Designing a minibinder against flagellar FliJ

The target is the flagellar FliJ protein from Gallaecimonas: MSKALGLVLDQRKKAEDQALGQLAQARQALAALQNKINTLQKYRNDYLREMQHKAGQGLTAVNMVHYQNFVARLDSGLADLNSQMTQHQQAVAAREQGWRQAHQDTKAIDLLLERKANEAALAGQRREQRELDDLVNRRFGTPIA

The starting minibinder is: SESSAAFAKRLFDFVMRVQEVVYEPGITAEEGKEKLLELLREEIEKGMSPEREEVFEFVIQLAIEELAAASASD

Folding the sequences together gives this model.
Amino acid sequence: MSKALGLVLDQRKKAEDQALGQLAQARQALAALQNKINTLQKYRNDYLREMQHKAGQGLTAVNMVHYQNFVARLDSGLADLNSQMTQHQQAVAAREQGWRQAHQDTKAIDLLLERKANEAALAGQRREQRELDDLVNRRFGTPIA
Amino acid sequence: SESSAAFAKRLFDFVMRVQEVVYEPGITAEEGKEKLLELLREEIEKGMSPEREEVFEFVIQLAIEELAAASASD
Repeated sequence: MSKALGLVLDQRKKAEDQALGQLAQARQALAALQNKINTLQKYRNDYLREMQHKAGQGLTAVNMVHYQNFVARLDSGLADLNSQMTQHQQAVAAREQGWRQAHQDTKAIDLLLERKANEAALAGQRREQRELDDLVNRRFGTPIA
Repeated sequence: SESSAAFAKRLFDFVMRVQEVVYEPGITAEEGKEKLLELLREEIEKGMSPEREEVFEFVIQLAIEELAAASASD
């Protein structure tokens, strides 16, 4: 019986470890997307600064159109990445909830095993006390409380 | 190769070359994609940090998507 609960605890610990791993992966994906957005925003600003420098030196009408189209395309790409942030944030929240549930399931089995160990220890102490009482009773002819 | 100002100029020049491919008269989506990937390979072979490579790759991906969208609207 307690061996079966030990096997369940091991399975709960493995499930908890898997949930923690999935949470870590979701957090890494969120952080990676945020870093990508920050990096692209930084280089967008550097690009605009260089364009203003080149514009002070004179740009052809063709080059100006190419510049404007690139900035618009980059801004559209950044908007797409930002719209993905909500899905990644939701994935992290879902994995956090899944890990909390697995952790609580592991804790519940730990507590049950602790209770069973305490009950077995108490039953053993009661048996030893009865055996001692029986030994004293046979030797002295009177019951011990 | 290491300064932010030098990289900004390198990125600006790279974008201009990319835009010349995208707006080349008569270019097909497949021809443009092949030229764009060659430009990317050439710049990566010159060396840069992984973060800067990601920027160049993003520029190429946007350009490939634009070529594909222009082809689909025909």

Every structure and every verdict on binding here comes from computation, and none has been measured in an experiment.

What does E66H, on the binder's third helix, do to the starting design? The modelled interface improves. The glutamate packs against target R73 and forms a salt bridge with it, whereas the histidine only grazes that arginine. Elsewhere, binder Q19 gains packing against target F70, and binder E51 gains a hydrogen bond to target Y43. The benefit may therefore come from a small adjustment across the interface that outweighs the lost charge pair. This design becomes the incumbent, the best so far and the basis for the next step.

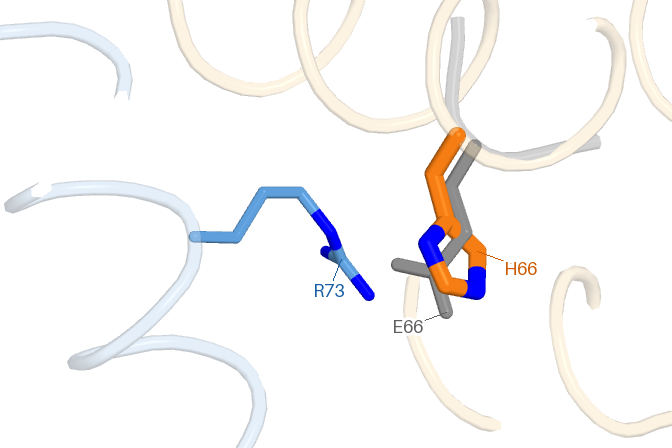
E66H is shown beside target R73, with the old side chain gray, the new one orange and the target residue blue. Dashes in these pictures mark polar contacts in a single prediction; some don't hold up in repeat predictions, and the text doesn't count them.

What happens when M16S on the first helix is combined with F58L on the third? Computed binding goes down sharply, and the incumbent stays. Binder M16 lies against target N63, H66 and Y67, while F58 spans target K36, L40, L74, G77 and L81. With both side chains shortened, the binder cannot be placed reliably on the target. Lost nonpolar packing is a plausible cause, although the two mutations cannot be judged separately.

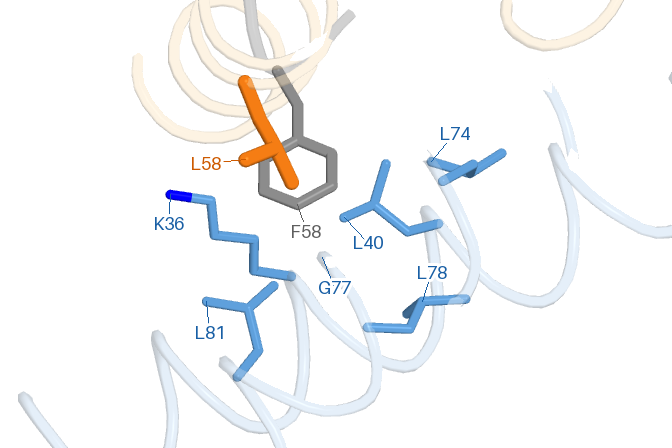
F58L is shown with target K36, L40, L74, G77, L78 and L81.

How does the first-helix mutation Q19I fare? It is predicted to weaken binding greatly and is dropped. Binder Q19 packs against target H66 and F70, and forms hydrogen bonds to target R73 and the backbone of target H66. The variant has no dependable bound arrangement. Isoleucine offers a greasy surface but lacks glutamine's amide, so the missing hydrogen bonds are a likely explanation.

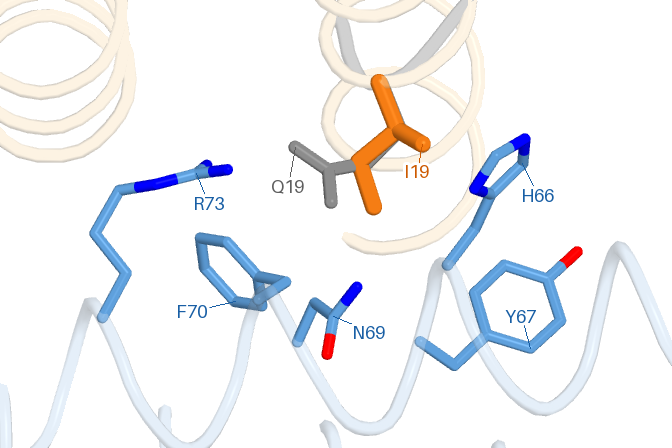
Q19I is laid onto the earlier design's pose beside target H66, Y67, N69, F70 and R73.

What follows from V55Y on the third helix? The modelled interface deteriorates severely, so valine stays. In the incumbent, this compact side chain rests against target Y43. With tyrosine, the binder's position becomes uncertain, perhaps because a long ring ending in a hydroxyl is hard to accommodate where the helices meet.

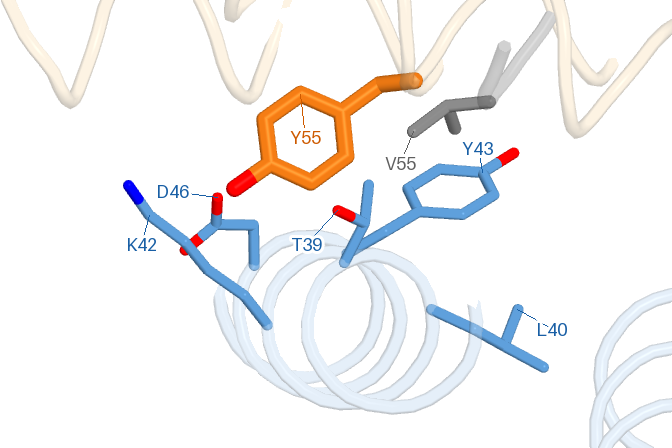
V55Y appears with target T39, L40, K42, Y43 and D46.

Which way does F7L, on the first helix, move the prediction? Computed binding goes far down, and the mutation is discarded. Binder F7 packs against target Y43, which leucine hardly reaches, and the hydrogen bond from binder E51 to that tyrosine also disappears. Both side chains are hydrophobic, which suggests that the reach and flat face of the phenyl ring are what count here.

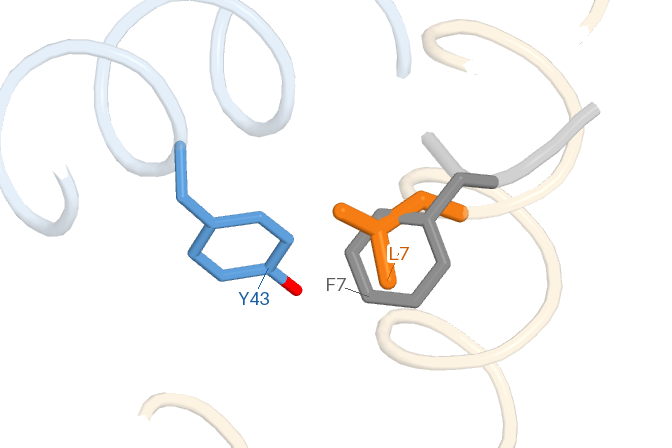
F7L is shown next to target Y43.

What is the effect of F12E, further along that helix? A large weakening of binding is predicted, and the incumbent stands. Binder F12 covers target Y47, E50, M51, K54 and Y67, but the glutamate variant yields no trustworthy complex. Although a carboxylate could in principle pair with target K54, it would sit near target E50 and probably makes a poor cover for the aromatic rings and methionine.

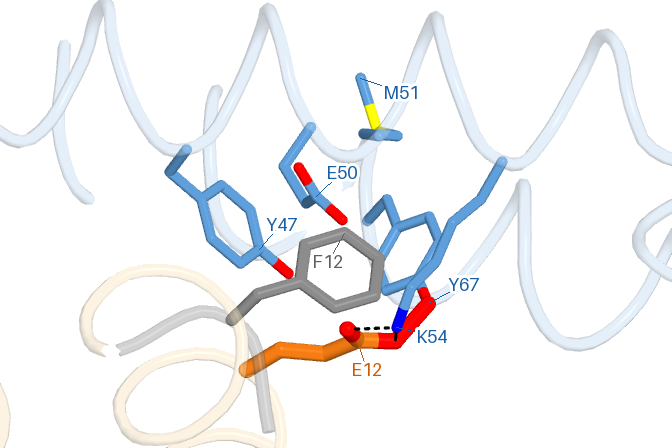
F12E is shown among target Y47, E50, M51, K54 and Y67.

How does the first helix respond to Q19L? The modelled interface deteriorates badly, and glutamine is retained. Its contacts with target H66, F70 and R73 give way to a complex too uncertain to interpret. Leucine generally suits a helix better than isoleucine does, yet both fare poorly, which points toward the loss of the amide as their shared problem.

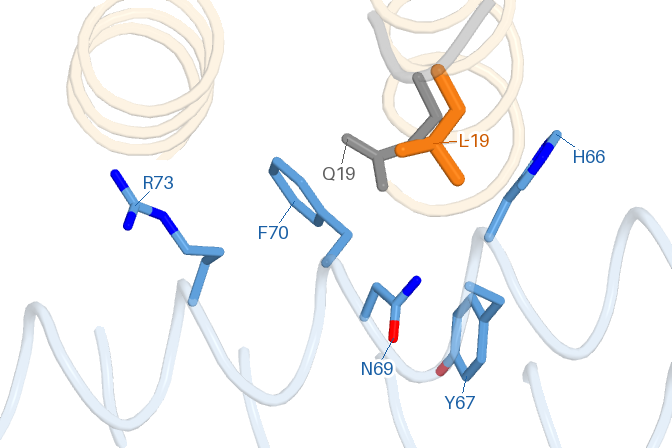
Q19L appears beside target H66, Y67, N69, F70 and R73.

What does A63D do on the third helix? Computed binding goes down, so the step is not kept. Alanine only brushes target R73, while aspartate forms a salt bridge with it and packs against target F70. However, binder Q19 loses its hydrogen bond to the backbone of target H66. The new charge pair may come at the expense of a more useful interaction nearby.

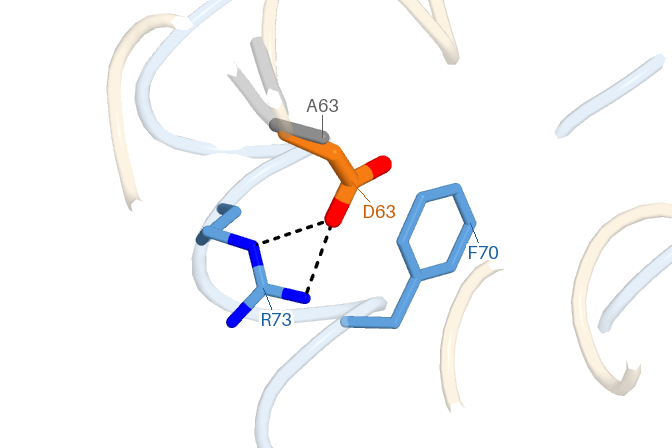
A63D is shown with target F70 and R73.

What comes of pairing Q19I on the first helix with F58M on the third? The pair is predicted to weaken binding substantially and is set aside. It removes the amide that bonds to target H66 and R73, along with the ring that lies over target L40, L74, G77 and L81, and no reliable placement emerges. Since Q19I is already very damaging alone, this step says little about methionine at binder position 58.

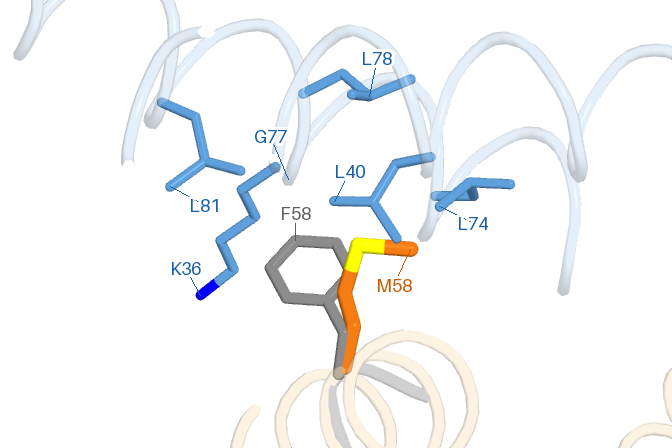
F58M is laid onto the earlier design's pose with target K36, L40, L74, G77, L78 and L81.

How do F7Y on the first helix and R52F on the third fare together? The modelled interface deteriorates markedly, and neither is kept. In the incumbent both positions engage target Y43, F7 by packing and R52 through a hydrogen bond. The new Y7 merely skims target Y43 and D46, and F52 makes no lasting contact with the target. The hold on Y43 seems to loosen from both helices, though each mutation's share is unknown.

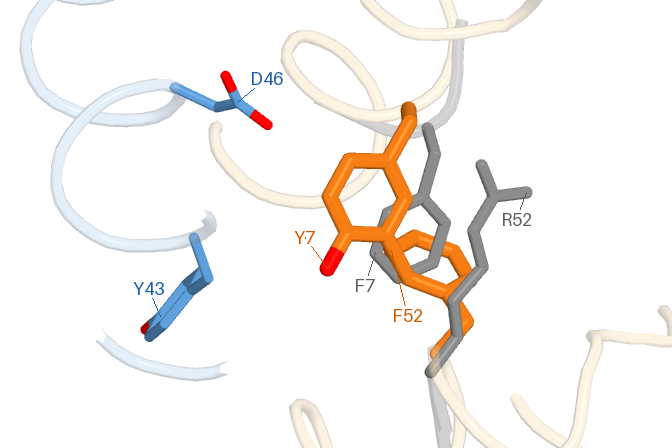
F7Y and R52F are shown with target Y43 and D46.

What is the result of the third-helix mutation L62Y? Computed binding goes down steeply, leaving the incumbent in place. Binder L62 rests against target R73 and L74, whereas the tyrosine variant has no well-defined position on the target. Leucine probably fits the arginine's hydrocarbon stem and the neighbouring leucine in a way that a longer, more polar ring cannot.

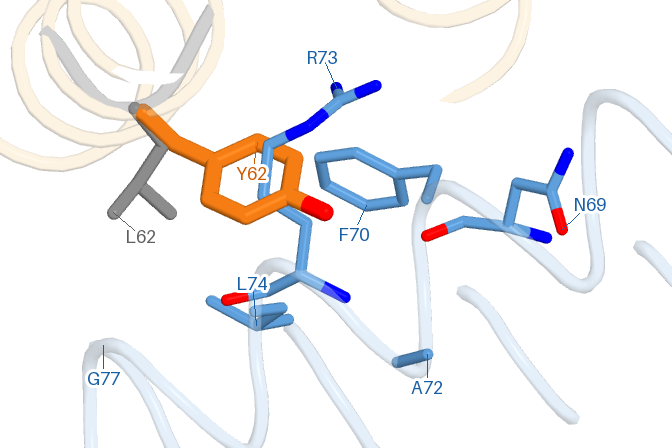
L62Y is laid onto the earlier design's pose near target N69, F70, A72, R73, L74 and G77.

What if the first helix carries both Q19L and V22S? Binding is predicted to weaken greatly, and the pair is rejected. Binder V22 only just reaches target R73, while Q19 forms hydrogen bonds to that residue and to the backbone of target H66. The variant cannot be positioned with confidence. Q19L alone is enough to produce such a result, so the effect of serine remains open.

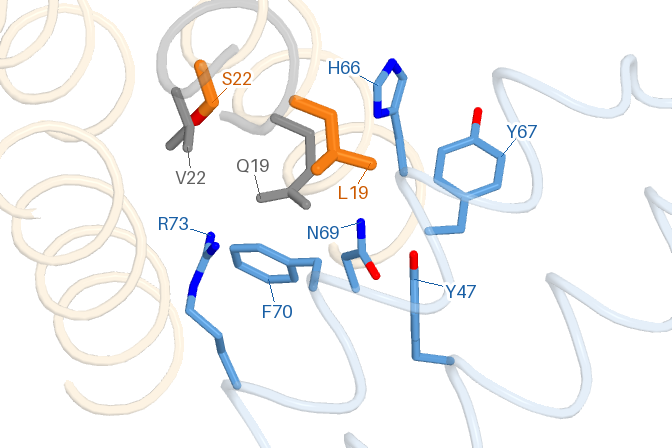
Q19L and V22S appear with target Y47, H66, Y67, N69, F70 and R73.

How does A63W on the third helix compare with the incumbent? The modelled interface deteriorates, and alanine stays. In place of alanine's faint contact with target R73, tryptophan packs against target F70. Meanwhile binder Q19 loses both its packing against F70 and its hydrogen bond to R73, and binder M16 parts from target N63. Aspartate and tryptophan both disturb Q19, which suggests that a small residue at binder position 63 leaves the glutamine room to work.

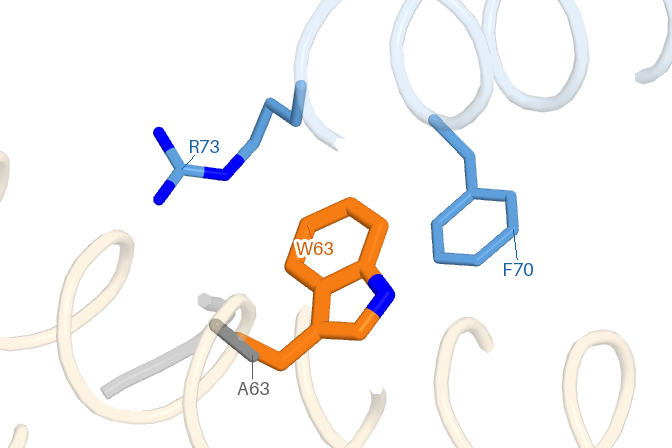
A63W is shown beside target F70 and R73.

What do S4Y and F12M, both on the first helix, do together? Computed binding goes down a long way, and both are discarded. Binder position 4 exchanges a glancing contact with target K42 for packing against target D46, and M12 touches the same target residues as F12. Binder E51 trades its hydrogen bond to target Y43 for a salt bridge with target K42. These contacts do not readily explain so large a drop.

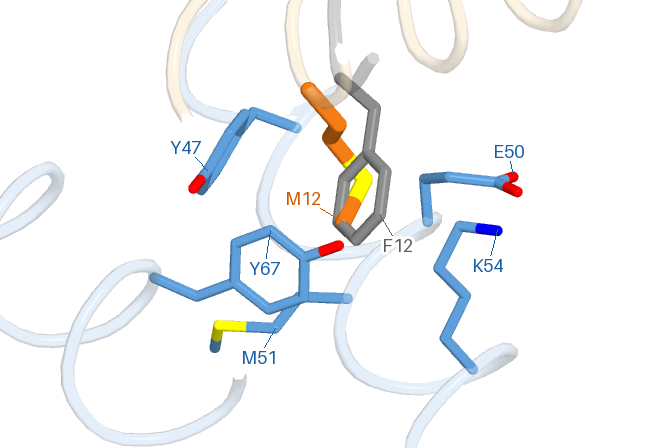
F12M is shown among target Y47, E50, M51, K54 and Y67.

Where does the first-helix pair F12Y and Y23D lead? It is predicted to weaken binding, so the incumbent holds. Binder Y12 keeps most of phenylalanine's partners but loses target Y67. Binder Y23 packs against target H66 and forms a hydrogen bond to target N69, whereas D23 offers only a hydrogen bond to target H66. Binder L11 gains target Y47, but M16 loses target Y67 and Q19 loses its bond to the target backbone. Poorer coverage around target H66 and Y67 may be responsible, through either mutation or both.

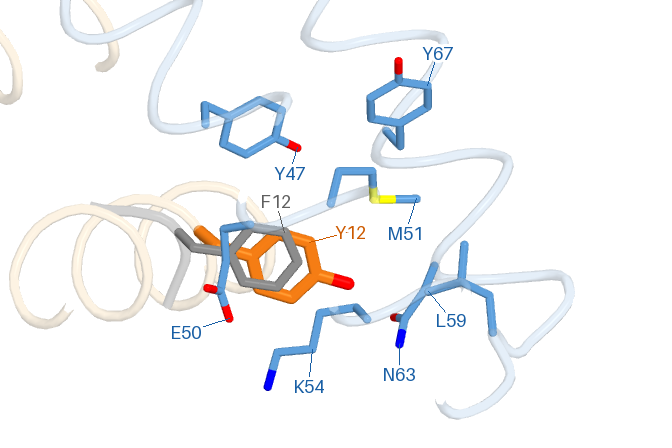
F12Y appears with target Y47, E50, M51, K54, L59, N63 and Y67.

What does K9I on the first helix change? The modelled interface deteriorates drastically, and lysine is kept. Binder K9 sits close to target K54, so removing its positive charge might be expected to relieve repulsion. Instead, the variant has no convincing bound arrangement. The contacts do not account for this, though a branched hydrophobic residue may suit this part of the helix poorly.

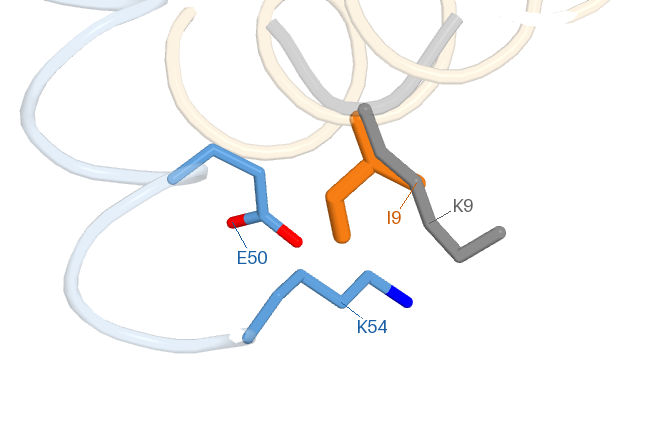
K9I is shown near target E50 and K54.

How does L11F, on the same helix, turn out? Computed binding goes up. Leucine packs against target Y43, while phenylalanine reaches both Y43 and Y47, a helical turn apart. Bridging these aromatic residues apparently outweighs the loss of binder M16's contact with target N63 and of binder E51's hydrogen bond to Y43. That bond therefore looks dispensable, despite also vanishing in some unfavorable steps. The new incumbent carries E66H and L11F.

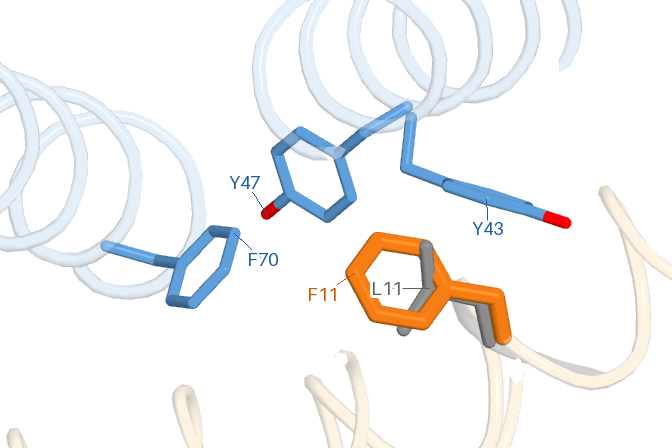
L11F is shown with target Y43, Y47 and F70.

What happens with E54M and F56M together on the third helix? They are predicted to strengthen binding, and both join the incumbent. Binder E54 packs against target K36 alone, whereas M54 extends across K36, T39 and L40, a surface that plausibly suits a flexible nonpolar chain. Binder position 56 has no persistent target contact before or after. Binder E51 regains its hydrogen bond to target Y43, and binder A8 loses its packing against target D46. The visible gain in packing is at position 54, but M56 could act through the binder's own fold, so the credit belongs to the pair.

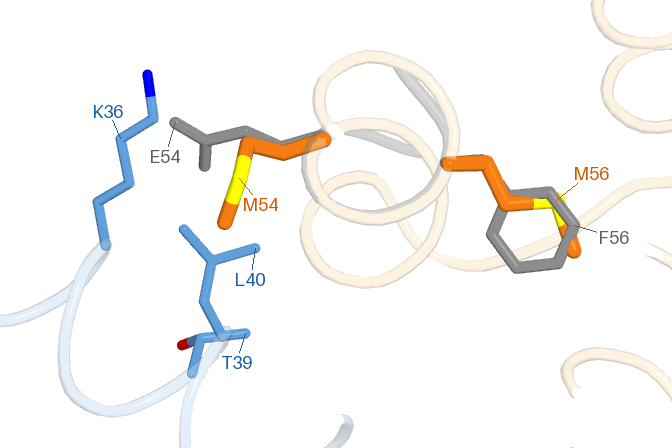
E54M and F56M are shown with target K36, T39 and L40.

What is the effect of M54F with its third-helix neighbour V55F? The modelled interface deteriorates, and neither is adopted. Binder F54 meets the same target residues as methionine, F55 adds target L74 to valine's contacts with L40 and Y43, and binder F11 gains target F70. Against this, the hydrogen bonds from binder Y23 to target N69 and from binder R52 to target Y43 disappear, as does binder F58's packing against target K36. The added bulk may shift the binder away from established contacts, although neither ring is tested alone.

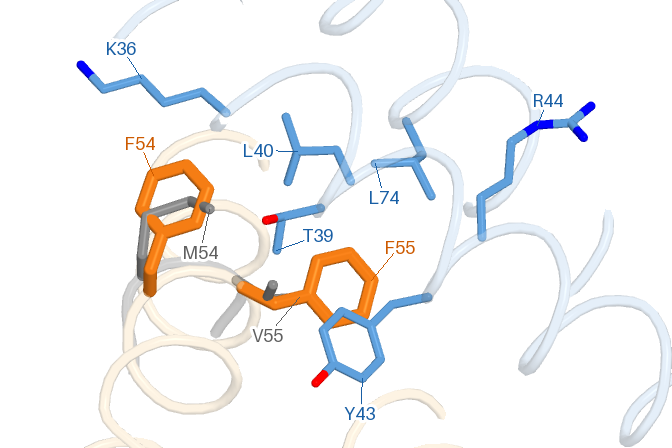
M54F and V55F appear with target K36, T39, L40, Y43, R44 and L74.

The best design overall carries L11F, E54M, F56M and E66H. Its computed binding is far above that of the starting design, and its interface is predicted with confidence.

Its sequence is: SESSAAFAKRFFDFVMRVQEVVYEPGITAEEGKEKLLELLREEIEKGMSPEREMVMEFVIQLAIEHLAAASASD

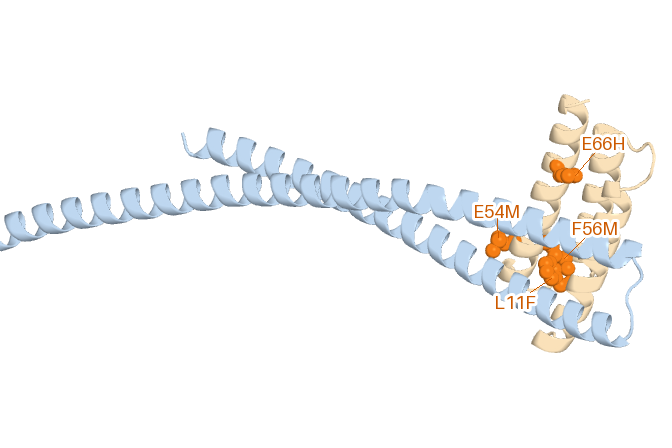
The whole final complex is shown with the target pale blue, the binder pale orange and the side chains that differ from the start as orange spheres.

The predictions favor a binder whose first and third helices present a largely hydrophobic face, supported by specific hydrogen bonds. On the first helix, they favor phenylalanine at positions 7, 11 and 12 to cover target Y43, Y47 and M51, with V15 against target Y47 and F70 and M16 against target N63. Binder position 19 is best left as glutamine, whose amide reaches target R73 and the backbone of target H66, while binder Y23 bonds to target N69 and R73.

On the third helix, the favored design has E51 and R52 bonding to target Y43, and M54, introduced together with M56, lying across target K36, T39 and L40. Compact valines at binder positions 55 and 59 flank F58, which covers the target's patch of L40, L74, G77 and L81. Binder L62 rests on target R73 and L74, position 63 stays small, and histidine is preferred to glutamate at binder position 66.

The predictions argue against aliphatic replacements for binder Q19, leucine at 7, isoleucine at 9, a negative charge at 12, and large rings at 55, 62 or 63. They also give no reward for an acidic partner to target R73 at either position examined. An added contact is most promising when it extends the packing and leaves the hydrogen bonds of binder Q19, Y23 and R52 intact.